# Designing a minibinder against Pyramidobacter Cmr5

The target is the CRISPR type III-B/RAMP module-associated protein Cmr5 from Pyramidobacter.

Target sequence: MLTNGQKMARAAFTAVKKVCAGGKYEDYKRFALSFPCLIHSCGLVQAATFADAKGQTKYLEGLQEVLQNVETGCSDDLVASAREADLKEYMRLSRRALEAAAWIKRCCESLDGAENGGPR

Starting binder: SSKQIERVIKKLEKEIEKFERKIRRKRAERKNDNDDDDDEELEDLEVMLELLEEMFEFYEDIRDQ

This is the structural model for those sequences.
């Protein structure tokens, strides 16, 4: 039985690798490295709304996939889920989303470390 | 709500000021060196600041219509 952290990590790695294979990884990475901070500073619905407005579709899809591995309440539309959740569900979704975003960030940093060798 | 949006804007202002200070310090450090090193940290800070400013402008536009 995998822990929730192991499930998120595996899903995050899969999501990041899809983008690497599809191109435009540098745009994705720059956004992914910043997104946990955006959630922390402004809240999930605000950060996700901004991501959608900036056309960060691949990032949001990856985040949704990670959440679906450990969360049954997240639909295939994270912005809508966050907007429609009552307070209790929103707080839970926000905590899970921050964890998922942190795993995606760690996966991106791991690829940077292997390629560049420099500290971050 | 309008109150929530104003809180978001104020939080973004604080984060922007924080990153602006970090960038100013880092630039001053580079001016004092002979600059043999490229500094990816400065680039990372500048990217974060740009995203924060874009998010700030996005929510200002929503507030102001």
């Amino acid at each position: 039985m995998l822990t929730n952290g192991q499930k998120m990590a595996r899903a995050a790695f899969t999501a990041v690798k899809k983008v690497c294979a599809g191109g435009k990884y540098e745009d994705y990475k720059r956004f992914a490295l910043s997104f946990p901070c955006l959630i922390h500073s402004c809240g999930l619905v605000q950060a996700a709304t901004f991501a959608d407005a900036k056309g960060q579709t691949k990032y949001l899809e990856g985040l949704q996939e990670v959440l679906q591995n450990v969360e049954t309440g997240c639909s295939d539309d994270l912005v809508a889920s966050a907007r429609e959740a009552d307070l209790k569900e929103y707080m839970r979704l926000s905590r899970r989303a921050l964890e998922a975003a942190a795993w995606i960030k760690r996966c991106c940093e791991s690829l940077d470390g292997a390629e560049n060798g420099g500290p971050r | 709500s309008s109150k929530q949006i104003e809180r978001v804007i104020k939080k973004l202002e604080k984060e922007i000021e924080k990153f602006e200070r970090k960038i100013r310090r880092k630039r001053a450090e580079r001016k004092n060196d002979n600059d043999d090193d490229d500094d990816e940290e400065l680039e990372d800070l500048e990217v974060m600041l740009e995203l924060l400013e874009e998010m700030f402008e996005f929510y200002e536009d929503i507030r102001d219509q």

All structures and binding outcomes here are computed predictions, and none has been measured.

## Helix 2 and the surface around target Gln46 and Phe50

Trial 1 applies p.Asp44Asn + p.Leu51Met + p.Tyr59Asp to the starting binder, the first reference. On binder helix 2, Asp44 forms a salt bridge with target Arg120, Leu51 rests on target Phe31, and Tyr59 lies against target Gln46, hydrogen bonding to its backbone. The variant ranks far worse and has no reliable pose. Trading a packed ring for a short, charged side chain may be costly, but the three effects cannot be separated.

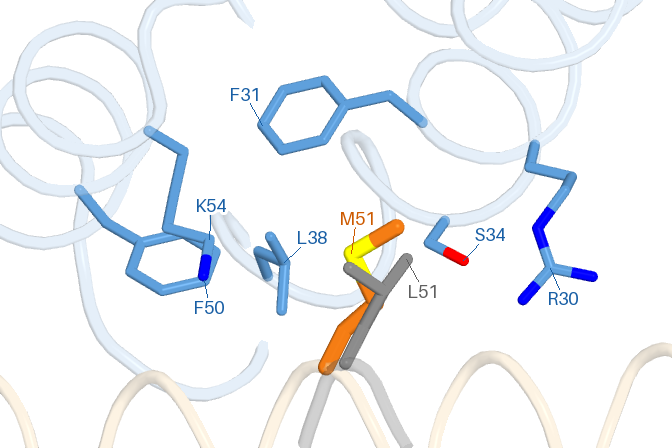
The site of p.Leu51Met near target Phe31, Leu38 and Phe50, with the old side chain gray, the new one orange and target residues blue. These views use one predicted model apiece and draw its polar contacts as dashes; a bond that most other predictions lack is treated as absent in the text.

Trial 2, p.Phe58Trp + p.Tyr59Glu, changes Tyr59 together with binder Phe58, which sits against target Thr49, Phe50 and Ala53. Predicted binding is weaker. The placement is too uncertain to give contacts; tryptophan may be too bulky, or glutamate too polar.

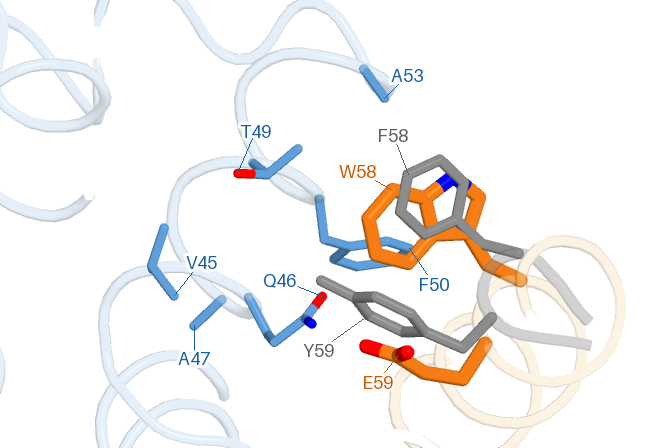
p.Phe58Trp + p.Tyr59Glu beside target Gln46, Thr49, Phe50 and Ala53.

Trial 3, p.Lys11Asn + p.Phe58Tyr + p.Tyr59Asn, alters the same rings and binder Lys11, which touches target Ser41 from helix 1. This is a much poorer predicted binder, again without a dependable pose. Making both aromatic positions more polar could weaken their packing, though the shortened residue 11 may contribute.

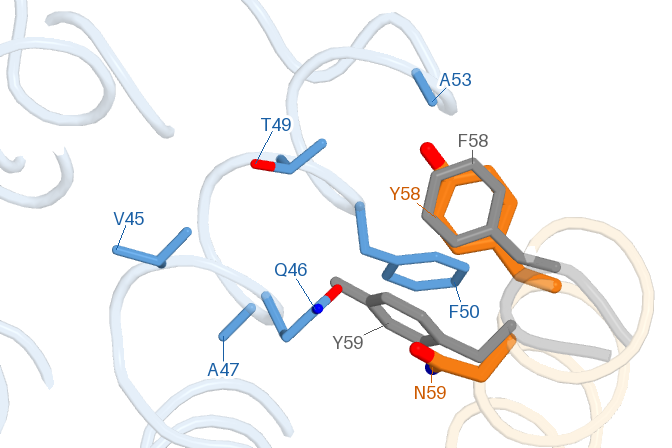
p.Phe58Tyr + p.Tyr59Asn near target Gln46, Thr49 and Phe50.

Trial 4 is p.Met48Leu + p.Met55Ile. Binder Met48 covers target Ser34 and Cys37, while Met55 reaches target Leu38, Cys42, Gln46, Ala47 and Phe50. The ranking is about level, and the reference stays. Leu48 keeps both partners, Ile55 retains only target Phe50, and binder Glu15 now meets target Ser41. Methionine's long reach appears dispensable in this combination.

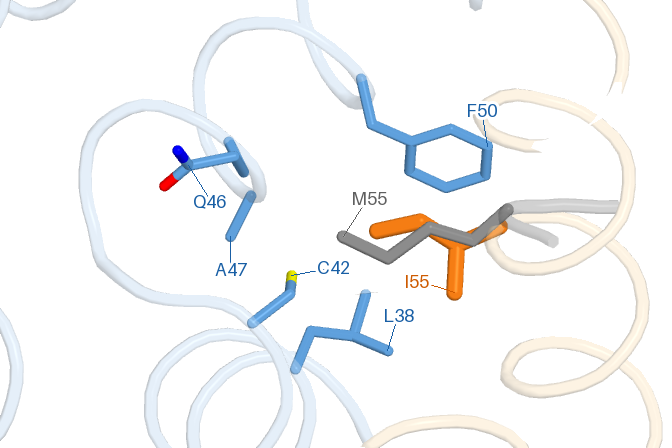
p.Met55Ile among target Leu38, Cys42, Gln46, Ala47 and Phe50.

In trial 5, p.Leu12Met + p.Tyr59Phe replaces binder Leu12, which leans on target Cys42, and removes the hydroxyl from Tyr59 at target Gln46. The result is inferior by the score, with no trustworthy pose. Losing the tyrosine's hydrogen bond is one possible cause, and a poor fit of the more flexible Met12 is another.

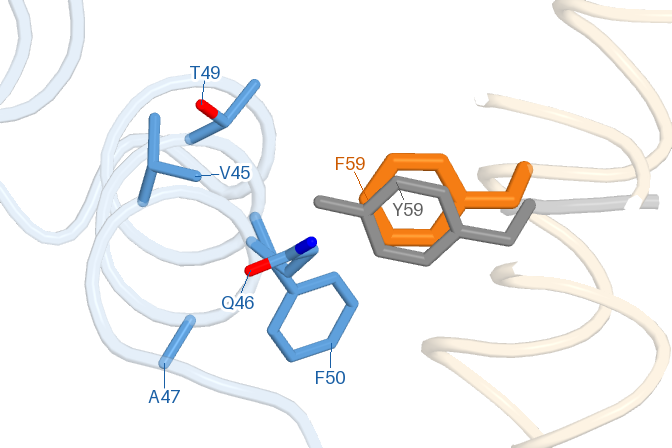
p.Tyr59Phe next to target Val45, Gln46 and Thr49.

Trial 6 combines p.Arg24Glu + p.Leu51Asp + p.Met55Val. Binder Arg24 has no lasting target contact, Leu51 touches target Phe31, and Met55 spans the patch from target Leu38 to Phe50. Predicted binding is essentially unchanged, so the reference stands. Asp51 forms a salt bridge with target Arg30 and a hydrogen bond with target Ser34, while Val55 keeps target Leu38 and Phe50. Binder Glu15 and Leu52 gain contacts, and Met48 loses target Ser34. The new polar bonds plausibly offset lost packing, since position 51 borders both polar and nonpolar surface.

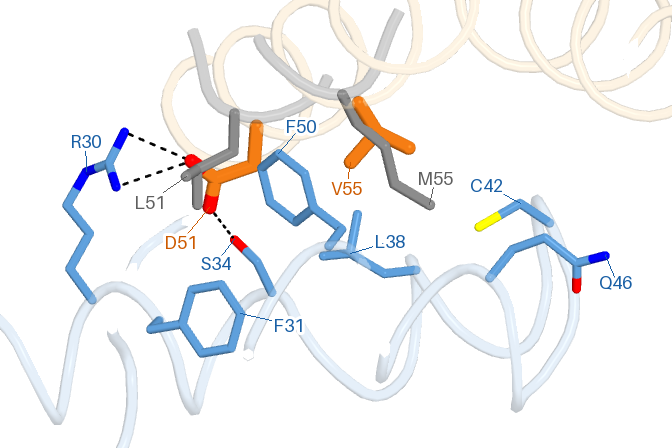
p.Leu51Asp + p.Met55Val with target Arg30, Ser34, Leu38 and Phe50.

Trial 7, p.Glu40Gln + p.Phe58Leu + p.Tyr59Arg, changes binder Glu40, which grazes target Asn116 and Arg120, and both rings on the target's Gln46 to Ala53 stretch. It ranks far worse, and its pose is unresolved. Giving up both aromatic surfaces and placing a charge at 59 may undermine this end of the interface.

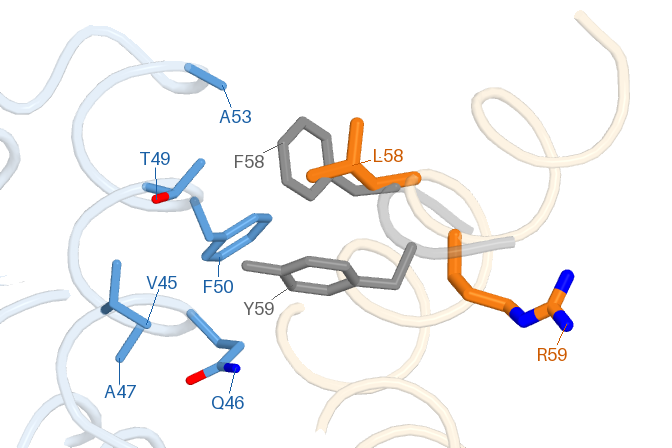
p.Phe58Leu + p.Tyr59Arg, overlaid on the earlier design's pose, near target Gln46, Thr49, Phe50 and Ala53.

## The target helix from Arg30 to Cys42, and neighboring Gln46

Trial 8 is p.Lys11Arg + p.Met48Ile. Binder Lys11 contacts target Ser41, and Met48 contacts target Ser34 and Cys37. Predicted binding is much stronger, and this design becomes the reference. Ile48 keeps the same partners, while Arg11 only brushes target Ser41 and Cys42. Binder Glu15 gains target Ser41, Leu52 gains target Leu38, and Met55 loses target Ala47. The less flexible isoleucine may seat the helix better, but the contacts hardly explain so large a gain, and neither replacement is tested alone.

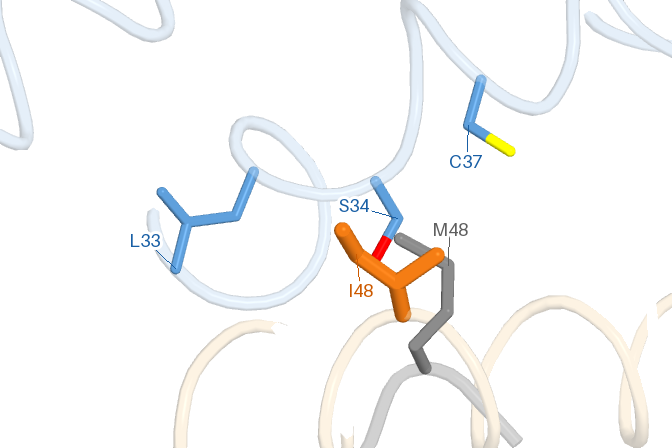
p.Met48Ile facing target Leu33, Ser34 and Cys37.

Trial 9, p.Asp35His + p.Val47Ala, pairs a binder loop residue that has no steady contact with Val47, which lies against target Arg30. The variant ranks worse. Ala47 only skims target Arg30 and Ser34, and binder Glu50 loses its salt bridge to that arginine, although Arg11 gains a hydrogen bond to the target Ser41 backbone. Reduced contact around target Arg30, with little to compensate, is a plausible cause.

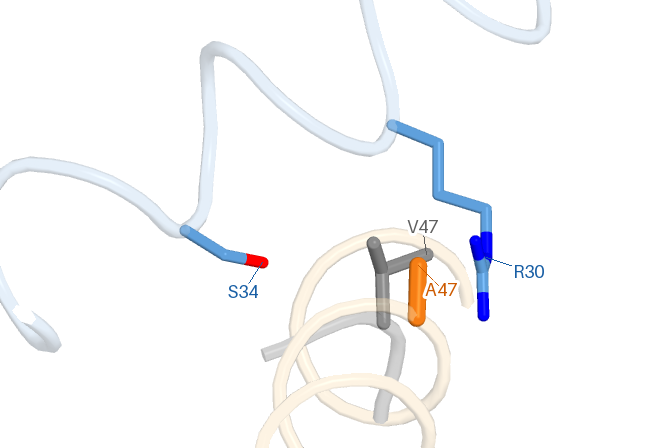
p.Val47Ala beside target Arg30 and Ser34.

Trial 10 makes p.Gln4His + p.Tyr59Leu. Binder Gln4 has no regular partner, and Tyr59 supplies packing and a hydrogen bond at target Gln46. The two designs are comparable by the score, and the reference is kept. Leu59 still touches target Gln46, without the bond. Binder Asp44 and Ile48 pick up target Leu33, while Val8 loses target Gln46 and Ile48 loses target Cys37. In this background, nonpolar packing at 59 seems sufficient.

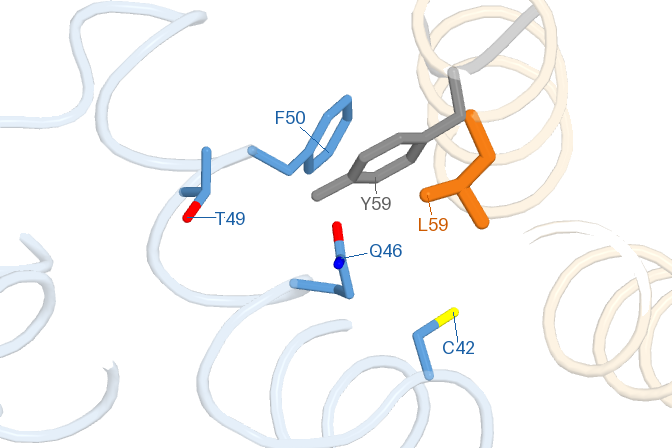
p.Tyr59Leu with target Cys42, Gln46, Thr49 and Phe50.

Trial 11 is p.Leu12Ile + p.Asp35Asn + p.Asp37Ser. Binder Leu12 sits on target Cys42, and neither aspartate holds a target contact. This is a better predicted binder, and all three replacements carry forward in the new reference. Ile12 touches target Cys42 only lightly, and Asn35 and Ser37 remain without partners. Binder Arg11 now hydrogen bonds to the target Ser41 backbone, and Leu51 reaches target Leu38. A small shift in fit, or less crowding of negative charge in the binder's acidic stretch, could be responsible.

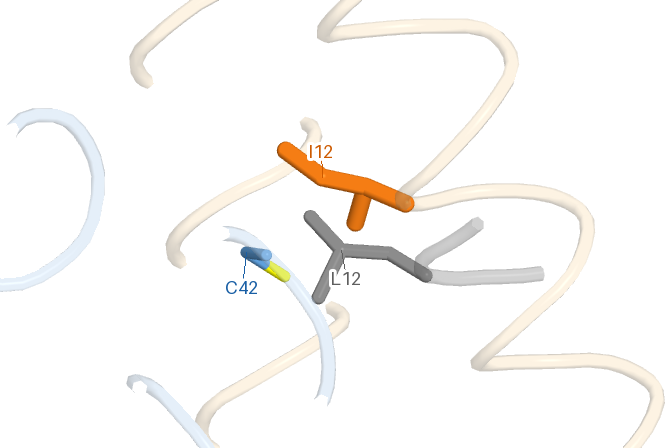
p.Leu12Ile next to target Cys42.

Trial 12 brings p.Lys14Gln + p.Val47Gly + p.Ile48Met. Binder Lys14 has no stable contact, Val47 meets target Arg30, and Ile48 meets target Ser34 and Cys37. Predicted binding is far weaker. Gly47 loses its contact, whereas Met48 keeps both partners. Glycine can loosen a helix, and undoing isoleucine may also matter, which would agree with trial 8 without isolating the effect.

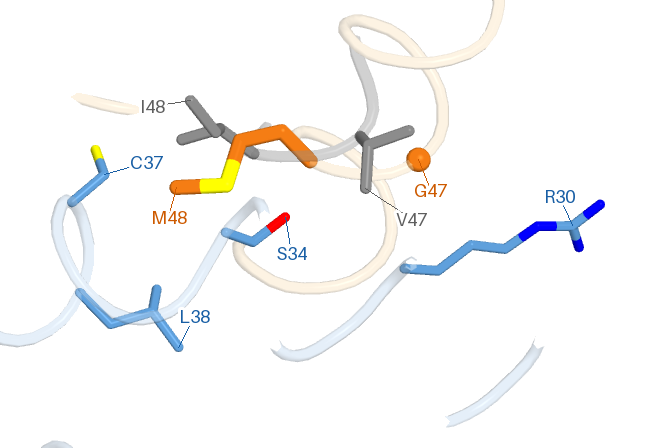
p.Val47Gly + p.Ile48Met opposite target Arg30, Ser34 and Cys37.

Trial 13, p.Ile48Thr + p.Glu50Lys + p.Glu54Lys, changes Ile48 at target Ser34 and Cys37, along with two salt bridges: binder Glu50 to target Arg30, and binder Glu54 to target Lys54. It is greatly inferior by the score. Both bridges vanish, though the binder's new Lys54 still rests on target Phe50. Thr48 hydrogen bonds to target Ser34 and keeps target Cys37. Positive charges facing a positive target edge probably hurt, perhaps compounded by the more polar residue 48.

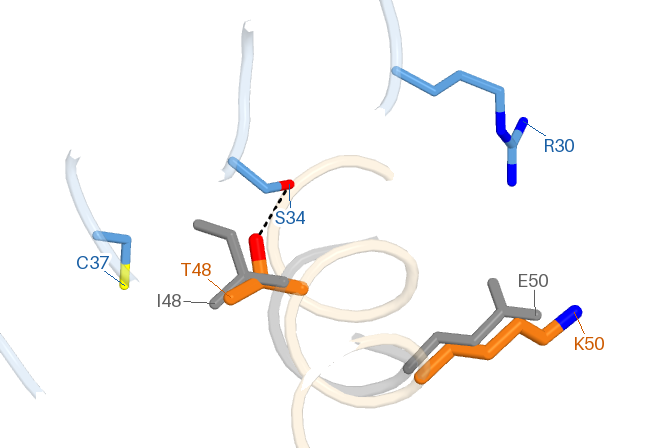
p.Ile48Thr + p.Glu50Lys near target Arg30, Ser34 and Cys37.

## Target Ser41 and the middle of the interface

Trial 14 is p.Glu15Ala + p.Asp44Gln. Binder Glu15 touches and hydrogen bonds to target Ser41, while Asp44 has no steady partner in this reference. The design ranks better and takes over as the reference. Ala15 makes only faint contact with target Ser41, Gln44 hydrogen bonds to the target Leu33 backbone, and binder Ile12 settles onto target Cys42. Glutamine's longer, neutral side chain can donate a bond that aspartate cannot, and alanine may let helix 1 fit more closely. Either could account for the gain.

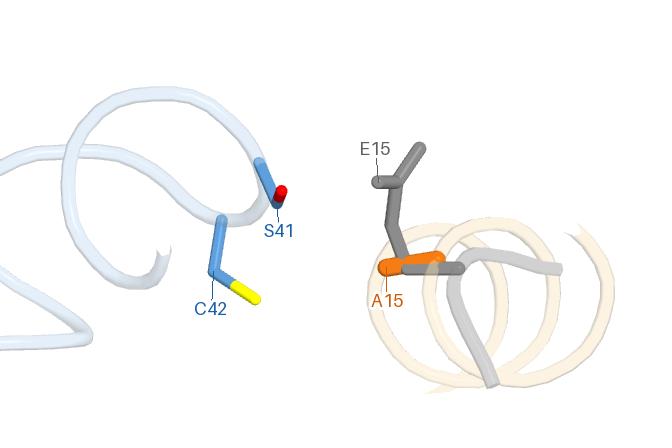
p.Glu15Ala beside target Ser41 and Cys42.

Trial 15 tests p.Glu6Leu + p.Val47Gly + p.Leu51His. Binder Glu6 has no persistent contact, Val47 lies on target Arg30, and Leu51 now touches target Phe31, Leu38 and Phe50. Predicted binding is about the same, leaving the reference in place. Gly47 just grazes target Ser34, and binder Met55 loses target Gln46. His51, however, contacts target Arg30, Phe31 and Ser34, hydrogen bonding to the serine. Histidine may cover what valine vacates, so glycine at 47 need not be costly in every setting.

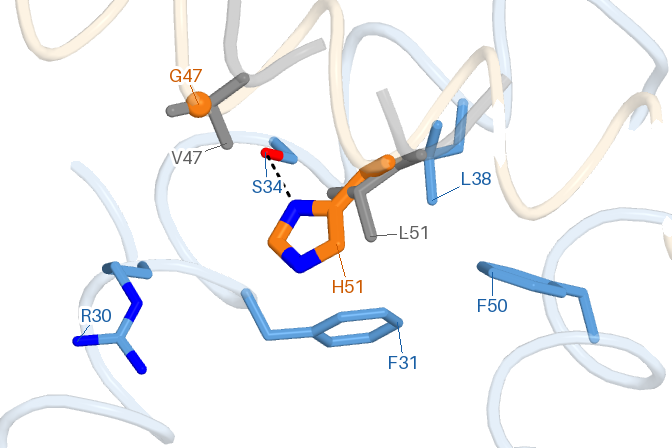
p.Val47Gly + p.Leu51His with target Arg30, Phe31 and Ser34.

Trial 16, p.Ile12Ala + p.Met55Leu, alters two binder residues that share target Cys42; Met55 also touches target Leu38, Gln46 and Phe50. The outcome is a poorer predicted binder. Ala12 scarcely reaches target Cys42, and Leu55 keeps only target Cys42 and Phe50. Binder Leu51 leaves target Leu38 and Phe50 for Arg30, which also gains a salt bridge from binder Glu54. Since shorter residues at 55 were tolerated earlier, the likely problem is thinning the central packing from both helices at once.

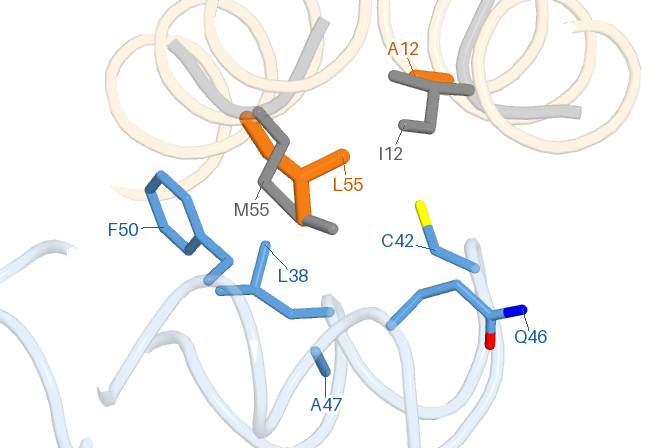
p.Met55Leu + p.Ile12Ala around target Leu38, Cys42, Gln46 and Phe50.

Trial 17 is p.Arg11Ile + p.Val47Leu + p.Ile48Arg. Binder Arg11 bonds to the target Ser41 backbone and touches target Cys42, Val47 rests on target Arg30, and Ile48 covers target Ser34 and Cys37. The variant ranks far worse. Ile11 loses the bond and nearly all contact, while Leu47 keeps target Arg30. Arg48 retains both partners but comes close to target Lys105, and binder Leu51 loses target Leu38 and Phe50. Charge repulsion and the missing hydrogen bond are both reasonable explanations.

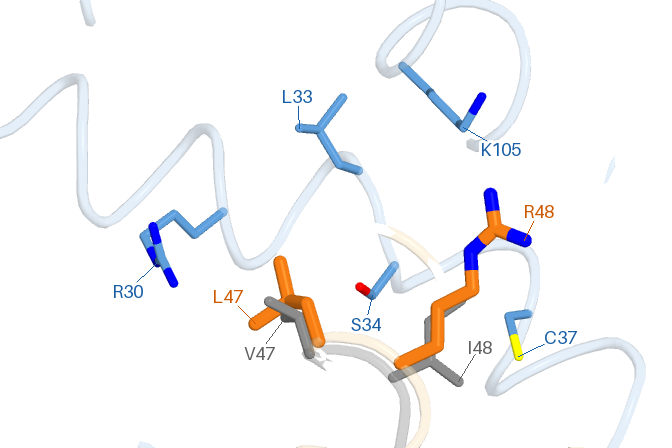
p.Val47Leu + p.Ile48Arg near target Arg30, Ser34, Cys37 and Lys105.

## The resulting complex

The best design is the reference from trial 14, carrying p.Lys11Arg + p.Leu12Ile + p.Glu15Ala + p.Asp35Asn + p.Asp37Ser + p.Asp44Gln + p.Met48Ile. It ranks far better than the start, and its interface is predicted with confidence.

Final binder: SSKQIERVIKRIEKAIEKFERKIRRKRAERKNDNNDSDDEELEQLEVILELLEEMFEFYEDIRDQ

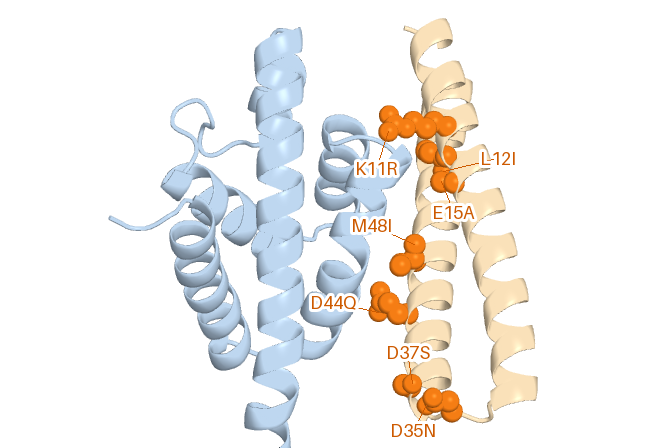
The whole final complex, with the target pale blue, the binder pale orange and side chains that differ from the start as orange spheres.

## What the target asks of a binder

The predictions favor a mostly nonpolar face on binder helix 2: Ile48 over target Ser34 and Cys37, Leu51, Leu52 and Met55 around target Leu38, and Phe58 against target Thr49, Phe50 and Ala53. Position 59 appears to suit tyrosine or leucine at target Gln46. Position 55 can accept isoleucine or valine, and 51 can accept polar residues that bond to target Ser34, though neither option improves the ranking. From helix 1, Val8, Ile12 and Phe19 add packing on target Gln46, Cys42 and Cys37, respectively.

Around this core, the favored design uses binder Arg11 and Gln44 for hydrogen bonds to the target backbone, a small residue at 15, and Glu50 and Glu54 opposite target Arg30 and Lys54.

The models argue against positive charge at binder positions 48, 50 and 54, charged or small polar residues at 59, and shrinking 12 or 47 without compensating contacts. Every trial changes several residues, so these preferences are inferences from combinations.